Interviewer: The target is excinuclease ABC subunit A from Ideonella: MKSTKHSLIAVALMALSVAAAAKNVPTYVPWDSVVSDLKQEGTLQGIELRFGSASAQGLTIKSSTTLQHKEIPFPEPTRQAPSDEALCQKALKQVLIRAVEQARREGANAVVGVVSQVAQHRLDSPANAQCRSGLSGAVAGVSIQFAVLP

The starting minibinder is: MSLSEEDQQIVEYLKARQAKYKNAMAALAKDPEKGREAYSDQMSDIDEYVPDNPELRETLRAAFEEFWEEVIEEAAQ

Modelled complex:
């Protein structure tokens, strides 16, 4: 049954999502390791990624958005038990895949000003991403801007 | 019926995560409302990620219940 009245409690559910802030421990991974995975998979073709808010300076921005993805801490079929860093890397990879897909849909050739953002937790770093980790896994989130580079 | 080797490794992995985050969960559970929410969220996650394996699911639920009793006892101190 649709929970329309519980949708009006979405602010309270956001407080419940902060209580699921059992993912309130930061985990850091280098952007380069995530980008390397995406390049190996051919995902970035035609799209440039630029990390850190300064990377958007001087560019004409088509639009901006935020994206999030949660990775659950269940072992993969290869029986590798993922570390919090591995979960974070997987979550960041999925977020960036979605960012690249959206860039293509919008006619952009770049995703710029990429910063980590999960609720109030922000990291503006050109070198490192931040996830929020906890018992239930890891959440990656980004604030991003879409541009057409000359 | 015993769990497969893969299923047993999942149990041990998730128990290790419980141990890693026990103090954080106990701190959160000092607020009873947040504790109930965290408990429900974890049980829901277990149900969602083992949909076709009832023996593993019940094993994980039992292990989490034992863990949660320890969390609640620690939070009450």
């Amino acid at each position: 049954m649709k929970s329309t009245k519980h949708s009006l409690i979405a602010v309270a559910l956001m407080a419940l999502s902060v209580a699921a802030a059992a993912k309130n421990v930061p985990t850091y991974v280098p952007w380069d390791s995530v980008v390397s995975d995406l390049k190996q998979e051919g995902t970035l073709q035609g799209i440039e990624l630029r990390f850190g808010s300064a990377s958007a300076q001087g560019l004409t921005i088509k639009s901006s958005t935020t994206l999030q993805h949660k990775e659950i801490p269940f072992p993969e079929p290869t029986r590798q038990a993922p570390s919090d860093e591995a979960l974070c890397q997987k979550a960041l990879k999925q977020v960036l895949i979605r960012a690249v897909e959206q860039a293509r849909r919008e006619g952009a050739n770049a995703v710029v000003g990429v910063v980590s953002q999960v609720a109030q937790h922000r990291l503006d770093s050109p070198a490192n991403a931040q996830c929020r980790s906890g018992l239930s896994g890891a959440v990656a989130g980004v604030s991003i801007q879409f541009a057409v580079l000359p | 019926m015993s769990l497969s080797e893969e299923d047993q490794q999942i149990v041990e992995y998730l128990k290790a995560r419980q141990a890693k985050y026990k103090n954080a969960m106990a701190a959160l559970a000092k607020d009873p409302e947040k504790g109930r929410e965290a408990y429900s969220d974890q049980m829901s996650d277990i149900d969602e990620y083992v949909p076709d394996n009832p023996e593993l699911r019940e094993t994980l639920r039992a292990a989490f219940e034992e863990f949660w009793e320890e969390v609640i006892e620690e939070a009450a101190q």

All structures and outcomes here are computed, with no experimental support.

What does Glu37Phe+Asp45Glu do in the binder's second helix?

Designer: Predicted affinity hardly changes, so the start remains the baseline. Glu37 has no lasting contact, whereas Phe37 meets target Val11, Met14 and Val18. Glu45 keeps the salt bridge to target Lys70 but loses the hydrogen bond to Ser136, and binder Tyr13 leaves target Pro75.

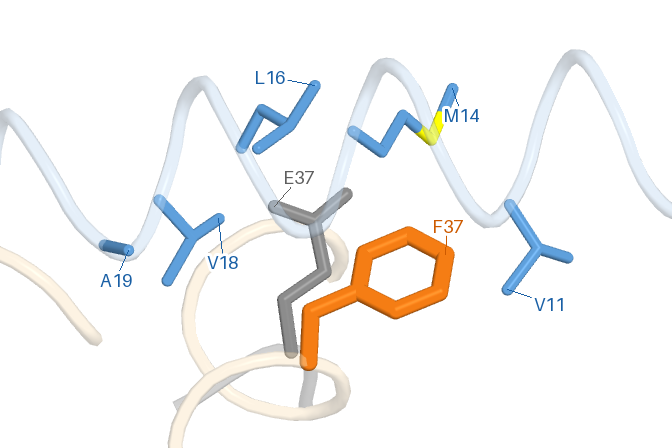
Glu37Phe, with the old side chain gray, the new one orange, and target residues including Val11, Met14 and Val18 blue. Throughout, dashed lines are the polar contacts of just the one model drawn; only those that persist from model to model count as bonds in the text.

Interviewer: What about Lys22Pro in the first helix?

Designer: It is predicted to be very damaging. Lys22 makes no steady target contact, yet the mutant cannot be placed reliably. Proline lacks the backbone NH a helix needs, so it probably distorts this one.

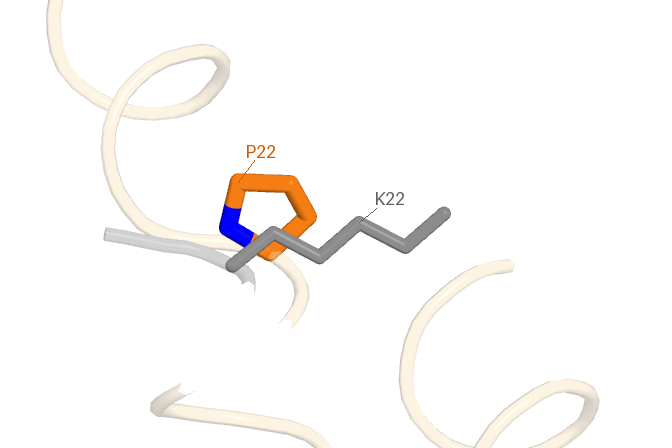
Lys22Pro, with no target residue near enough to draw.

Interviewer: And Gln9Lys, earlier in that helix?

Designer: It is predicted to be tolerated, without a gain. Neither side chain engages the target steadily. Binder Asp45 picks up contact with target Phe74, but the baseline stays.

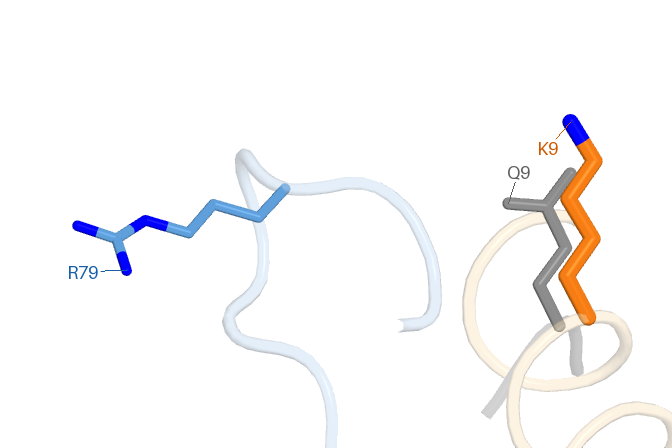
Gln9Lys with target Arg79.

Interviewer: How does Tyr21Leu fare?

Designer: Predicted affinity decreases sharply. From the first helix, Tyr21 hydrogen-bonds to target Asp84 and rests against Gly134 and Leu135. Leucine has neither ring nor hydroxyl, which may be why no dependable binding arrangement emerges.

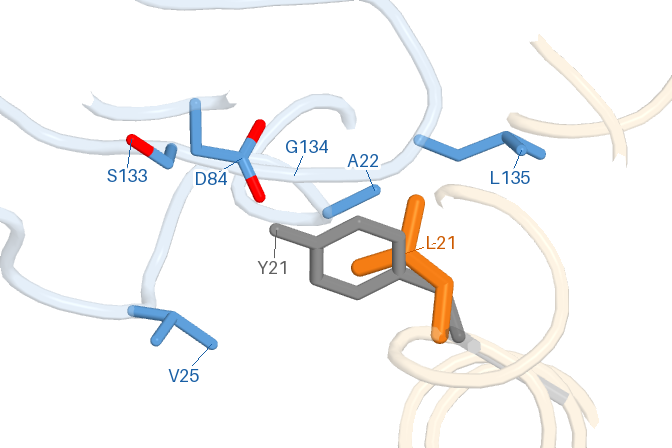
Tyr21Leu overlaid on the baseline pose, with target Asp84, Gly134 and Leu135.

Interviewer: What happens with Glu5Phe+Phe67His?

Designer: The calculation strongly disfavors it, and the binder's placement becomes uncertain. Glu5 in the first helix has no stable partner, and Phe67 in the third only grazes target Leu135. Histidine might unsettle the binder's core, but either substitution could be responsible.

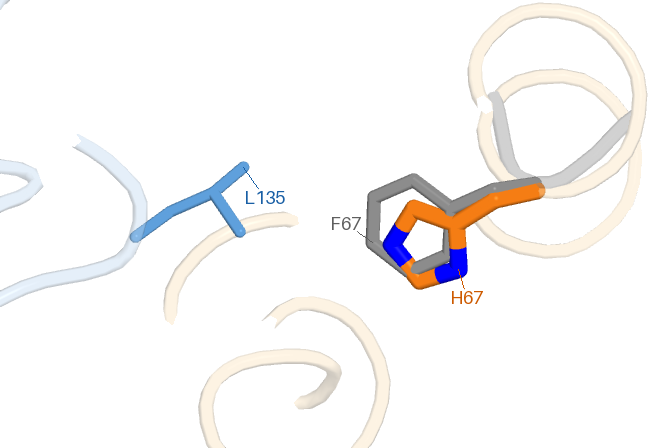
Phe67His overlaid on the baseline pose, with target Leu135.

Interviewer: And Tyr13Gln+Arg17Leu in the first helix?

Designer: Predicted affinity is far lower, with no convincing complex. Tyr13 lies against target Pro73, Pro75, Ala81 and Pro82, and hydrogen-bonds to the Pro82 backbone. Arg17 touches target Pro73, pairs with Asp84 and hydrogen-bonds to the Gly134 and Leu135 backbone. Losing both an aromatic ring suited to prolines and a positive charge plausibly explains this, though their shares are unknown.

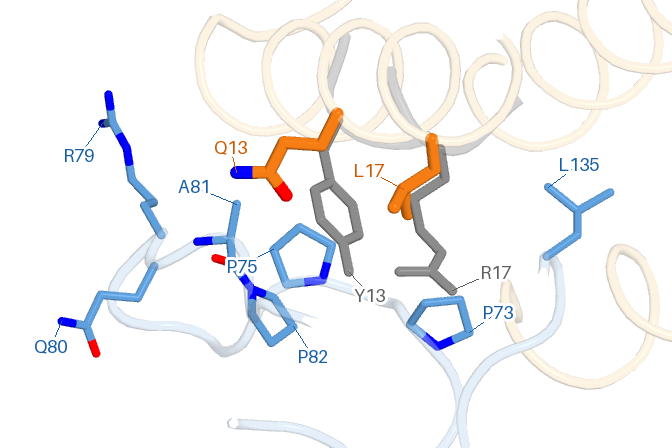
Tyr13Gln+Arg17Leu overlaid on the baseline pose, with target Pro73, Pro75, Pro82 and Leu135.

Interviewer: What does Glu37Phe do alone?

Designer: The modelled interaction is about as strong as before, and the baseline stands. The ring reaches target Ala15 and Val18, and binder Leu28 meets target Ala22. These extra hydrophobic contacts apparently add little.

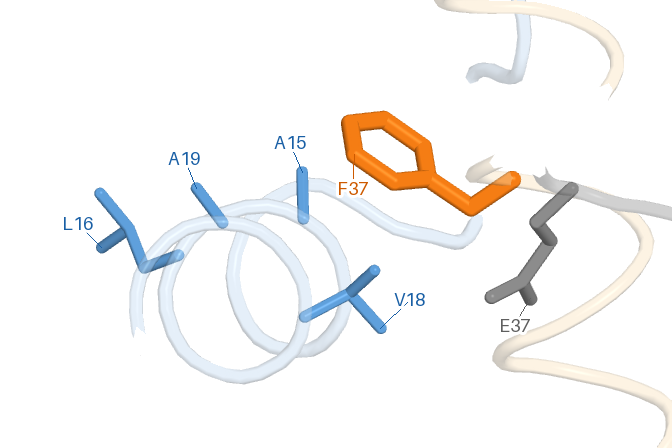
Glu37Phe with target Ala15, Leu16, Val18 and Ala19.

Interviewer: How about Tyr21His?

Designer: Predicted affinity decreases. Histidine still lies against target Gly134 and Leu135 but loses the Asp84 hydrogen bond, perhaps because it is shorter. Binder Ile10 and Tyr13 also lose target Pro75. New salt bridges, from binder Asp45 to target Lys23 and binder Glu48 to target Lys70, evidently do not compensate.

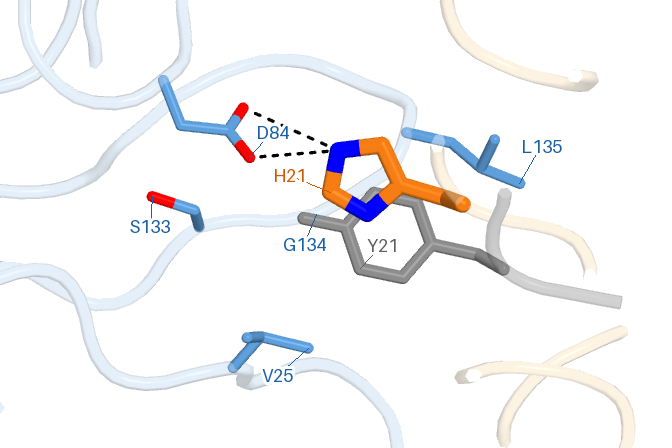
Tyr21His with target Asp84, Gly134 and Leu135.

Interviewer: And Asp45Gln in the second helix?

Designer: Predicted affinity increases, making this mutant the baseline. The salt bridge to target Lys70 goes, but glutamine fits against target Ile72, Phe74 and Ser136 and hydrogen-bonds to the Ser136 backbone. Binder Leu28 also meets target Lys23. A neutral amide may suit this partly hydrophobic patch, since the similarly long glutamate brings no gain alongside Glu37Phe.

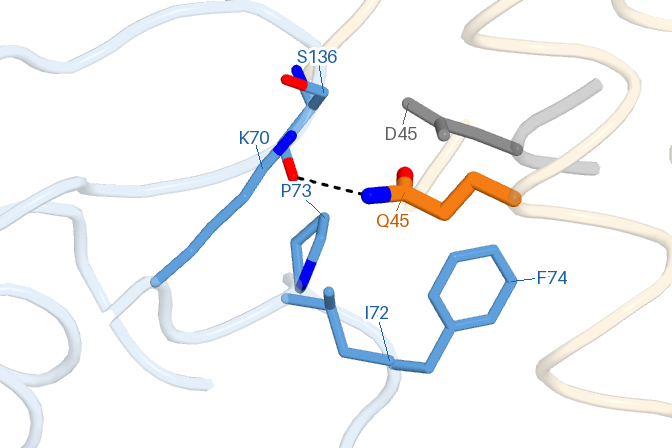
Asp45Gln with target Lys70, Ile72, Phe74 and Ser136.

Interviewer: What comes of Tyr21Met?

Designer: The modelled interaction gets much weaker, with no trustworthy placement. In this baseline, Tyr21 covers target Ser133, Gly134 and Leu135 while bonding to Asp84. Flexible methionine presumably replaces neither the flat ring nor its hydrogen-bond donor.

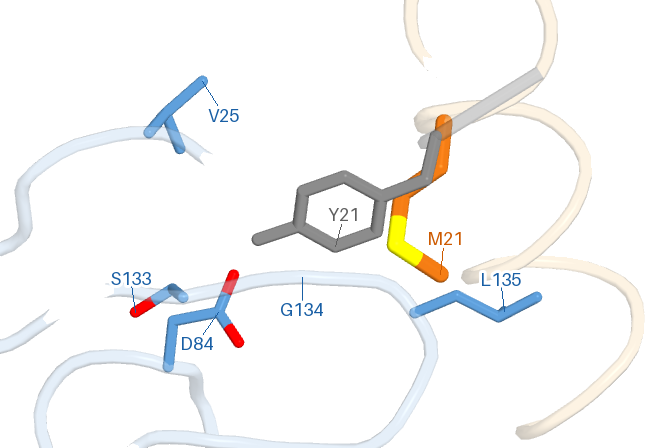
Tyr21Met overlaid on the baseline pose, with target Asp84 and Ser133 to Leu135.

Interviewer: And Leu28Ile, late in the first helix?

Designer: Predicted affinity is essentially unchanged, so leucine stays. Both isomers contact target Lys23, suggesting that the branch point matters little here.

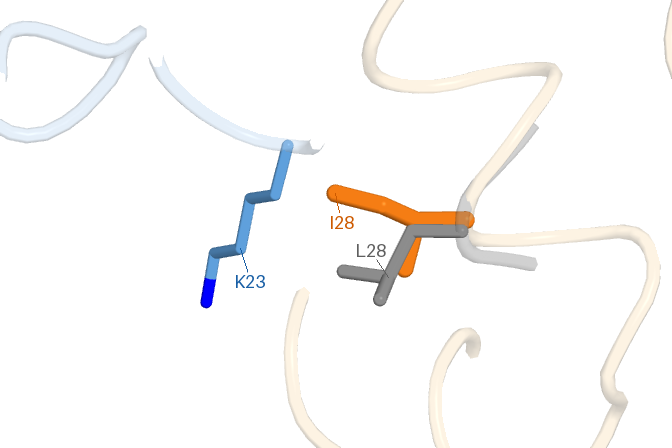
Leu28Ile with target Lys23.

Interviewer: What about Gln18Met+Gln42Val?

Designer: The pair is disfavored by the calculation. Both glutamines lean on target Leu135. Met18 preserves that contact from the first helix, while the shorter Val42 only brushes it from the second. Valine also suits helices poorly, making it the likelier cause, though it is not isolated here.

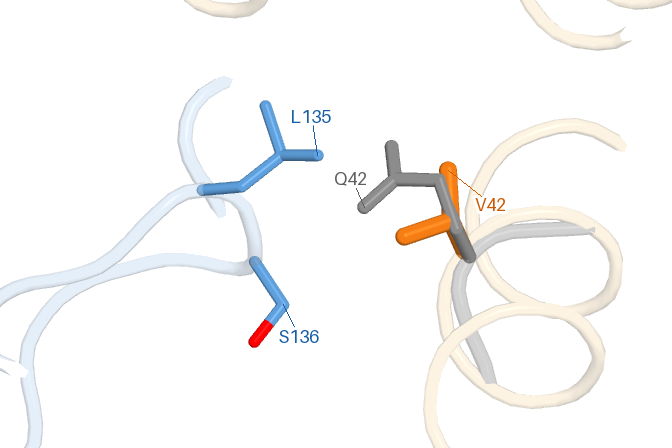
Gln42Val with target Leu135 and Ser136, the baseline binder overlaid on the new pose.

Interviewer: How does Tyr21Trp+Ile46Glu do?

Designer: It is predicted to be severely damaging, leaving the binding mode unresolved. Tryptophan is bulkier than tyrosine and lacks its hydroxyl for target Asp84. Ile46, in the second helix, only skims target Phe74, but a charge there could disturb the binder's packing. Either change might account for the loss.

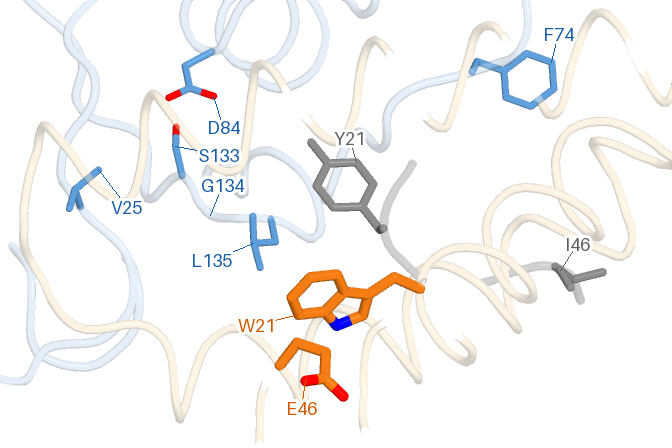
Tyr21Trp+Ile46Glu with target Phe74, Asp84, Gly134 and Leu135.

Interviewer: And Lys34Glu in the second helix?

Designer: The calculation favors it, and it joins Gln45 in the baseline. Lys34 has no persistent contact, and Glu34 makes only a glancing one with target Lys23. Reversing the charge near that lysine may help, but the contacts alone explain little.

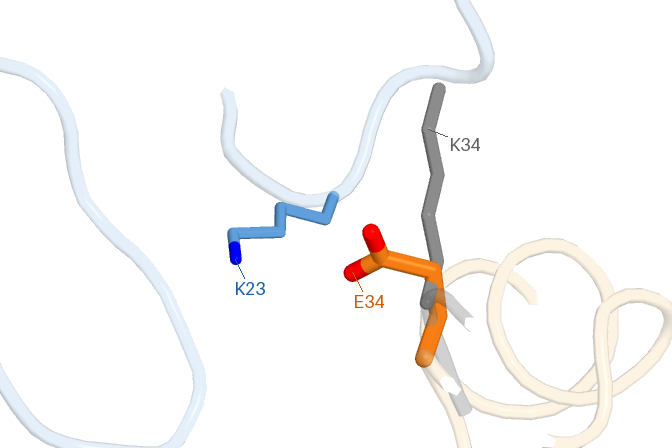
Lys34Glu with target Lys23.

Interviewer: What does Gln42Leu do?

Designer: Predicted affinity is lower, so glutamine stays. Leucine retains target Leu135 and adds Ser136, while binder Phe67 settles against target Leu135. Those gains do not explain the result. Together with the valine mutant, it hints that position 42 prefers a polar side chain.

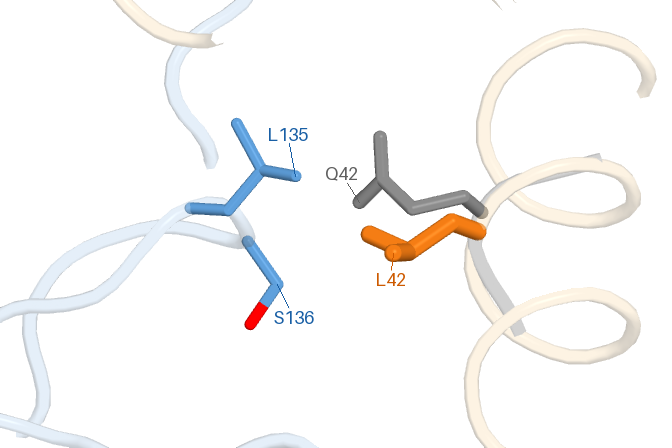
Gln42Leu with target Leu135 and Ser136, the baseline binder overlaid on the new pose.

Interviewer: And Tyr21Leu on the present baseline?

Designer: Again, predicted affinity decreases steeply and no reliable complex forms. Gln45 and Glu34 apparently cannot make up for tyrosine's hold on target Asp84 and Ser133 to Leu135.

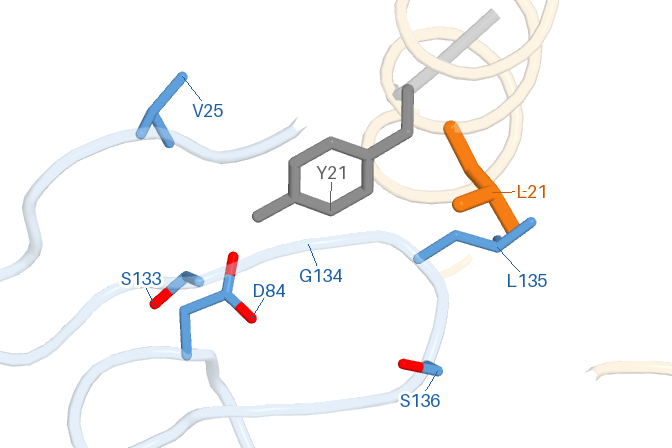
Tyr21Leu overlaid on the baseline pose, with target Asp84 and Ser133 to Ser136.

Interviewer: What about Ala24Asn+Asp41Glu?

Designer: This mutant is predicted to be advantageous and becomes the baseline. In the first helix, Ala24 touches target Lys23, whereas Asn24 contacts target Ala22 and hydrogen-bonds to its backbone. In the second, Asp41 has no steady partner, but the longer Glu41 forms a salt bridge with target Lys70. Either or both could supply the gain.

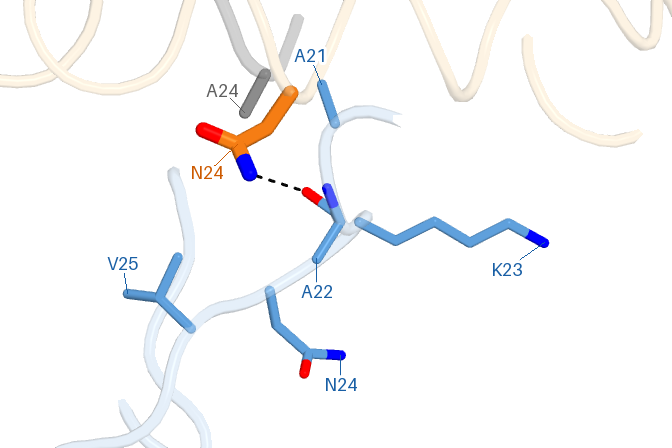
Ala24Asn with target Ala21, Ala22 and Lys23.

Interviewer: Which design is best overall?

Designer: The one carrying Ala24Asn+Lys34Glu+Asp41Glu+Asp45Gln, with a confidently modelled interface and far higher predicted affinity than the start: MSLSEEDQQIVEYLKARQAKYKNNMAALAKDPEEGREAYSEQMSQIDEYVPDNPELRETLRAAFEEFWEEVIEEAAQ

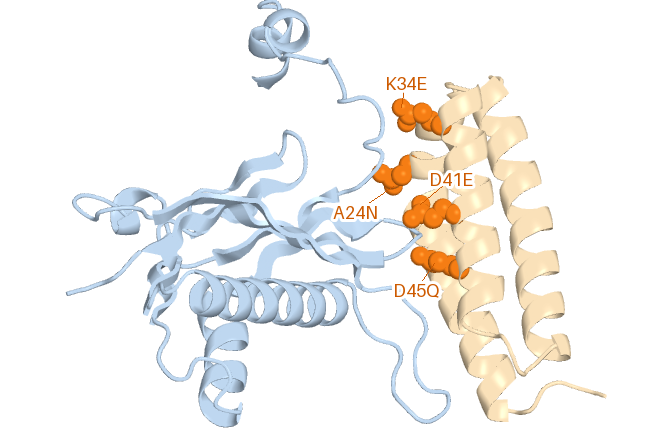
The final complex, with the target pale blue, the binder pale orange and the substituted side chains as orange spheres.

Interviewer: What does this target want from a binder?

Designer: The predictions favor a first helix presenting Tyr13 to the target's proline-rich loop, Arg17 and Lys20 to target Asp84, and Tyr21 to both Asp84 and the stretch from Ser133 to Leu135. The case for Tyr21 is clearest, since every mutant replacing it is disfavored. Binder Leu14, Tyr49 and Val50 supply hydrophobic surface for target Phe74, while binder Gln18, Met25, Gln42 and Phe67 surround target Leu135.

Around that center, the calculation favors a neutral amide at binder position 45 for the target's Ser136 backbone, and an acid at 34 near target Lys23. As a pair, it also favors an amide at 24 and an acid at 41 long enough to reach target Lys70.

The predictions argue against proline within the first helix, aliphatic replacements for Gln42, and losing Tyr13 and Arg17 together. Polar replacements for binder Ile46 and Phe67 are suspect, though seen only in double mutants. Extra hydrophobic contact alone, as at binder position 37, brings no predicted benefit.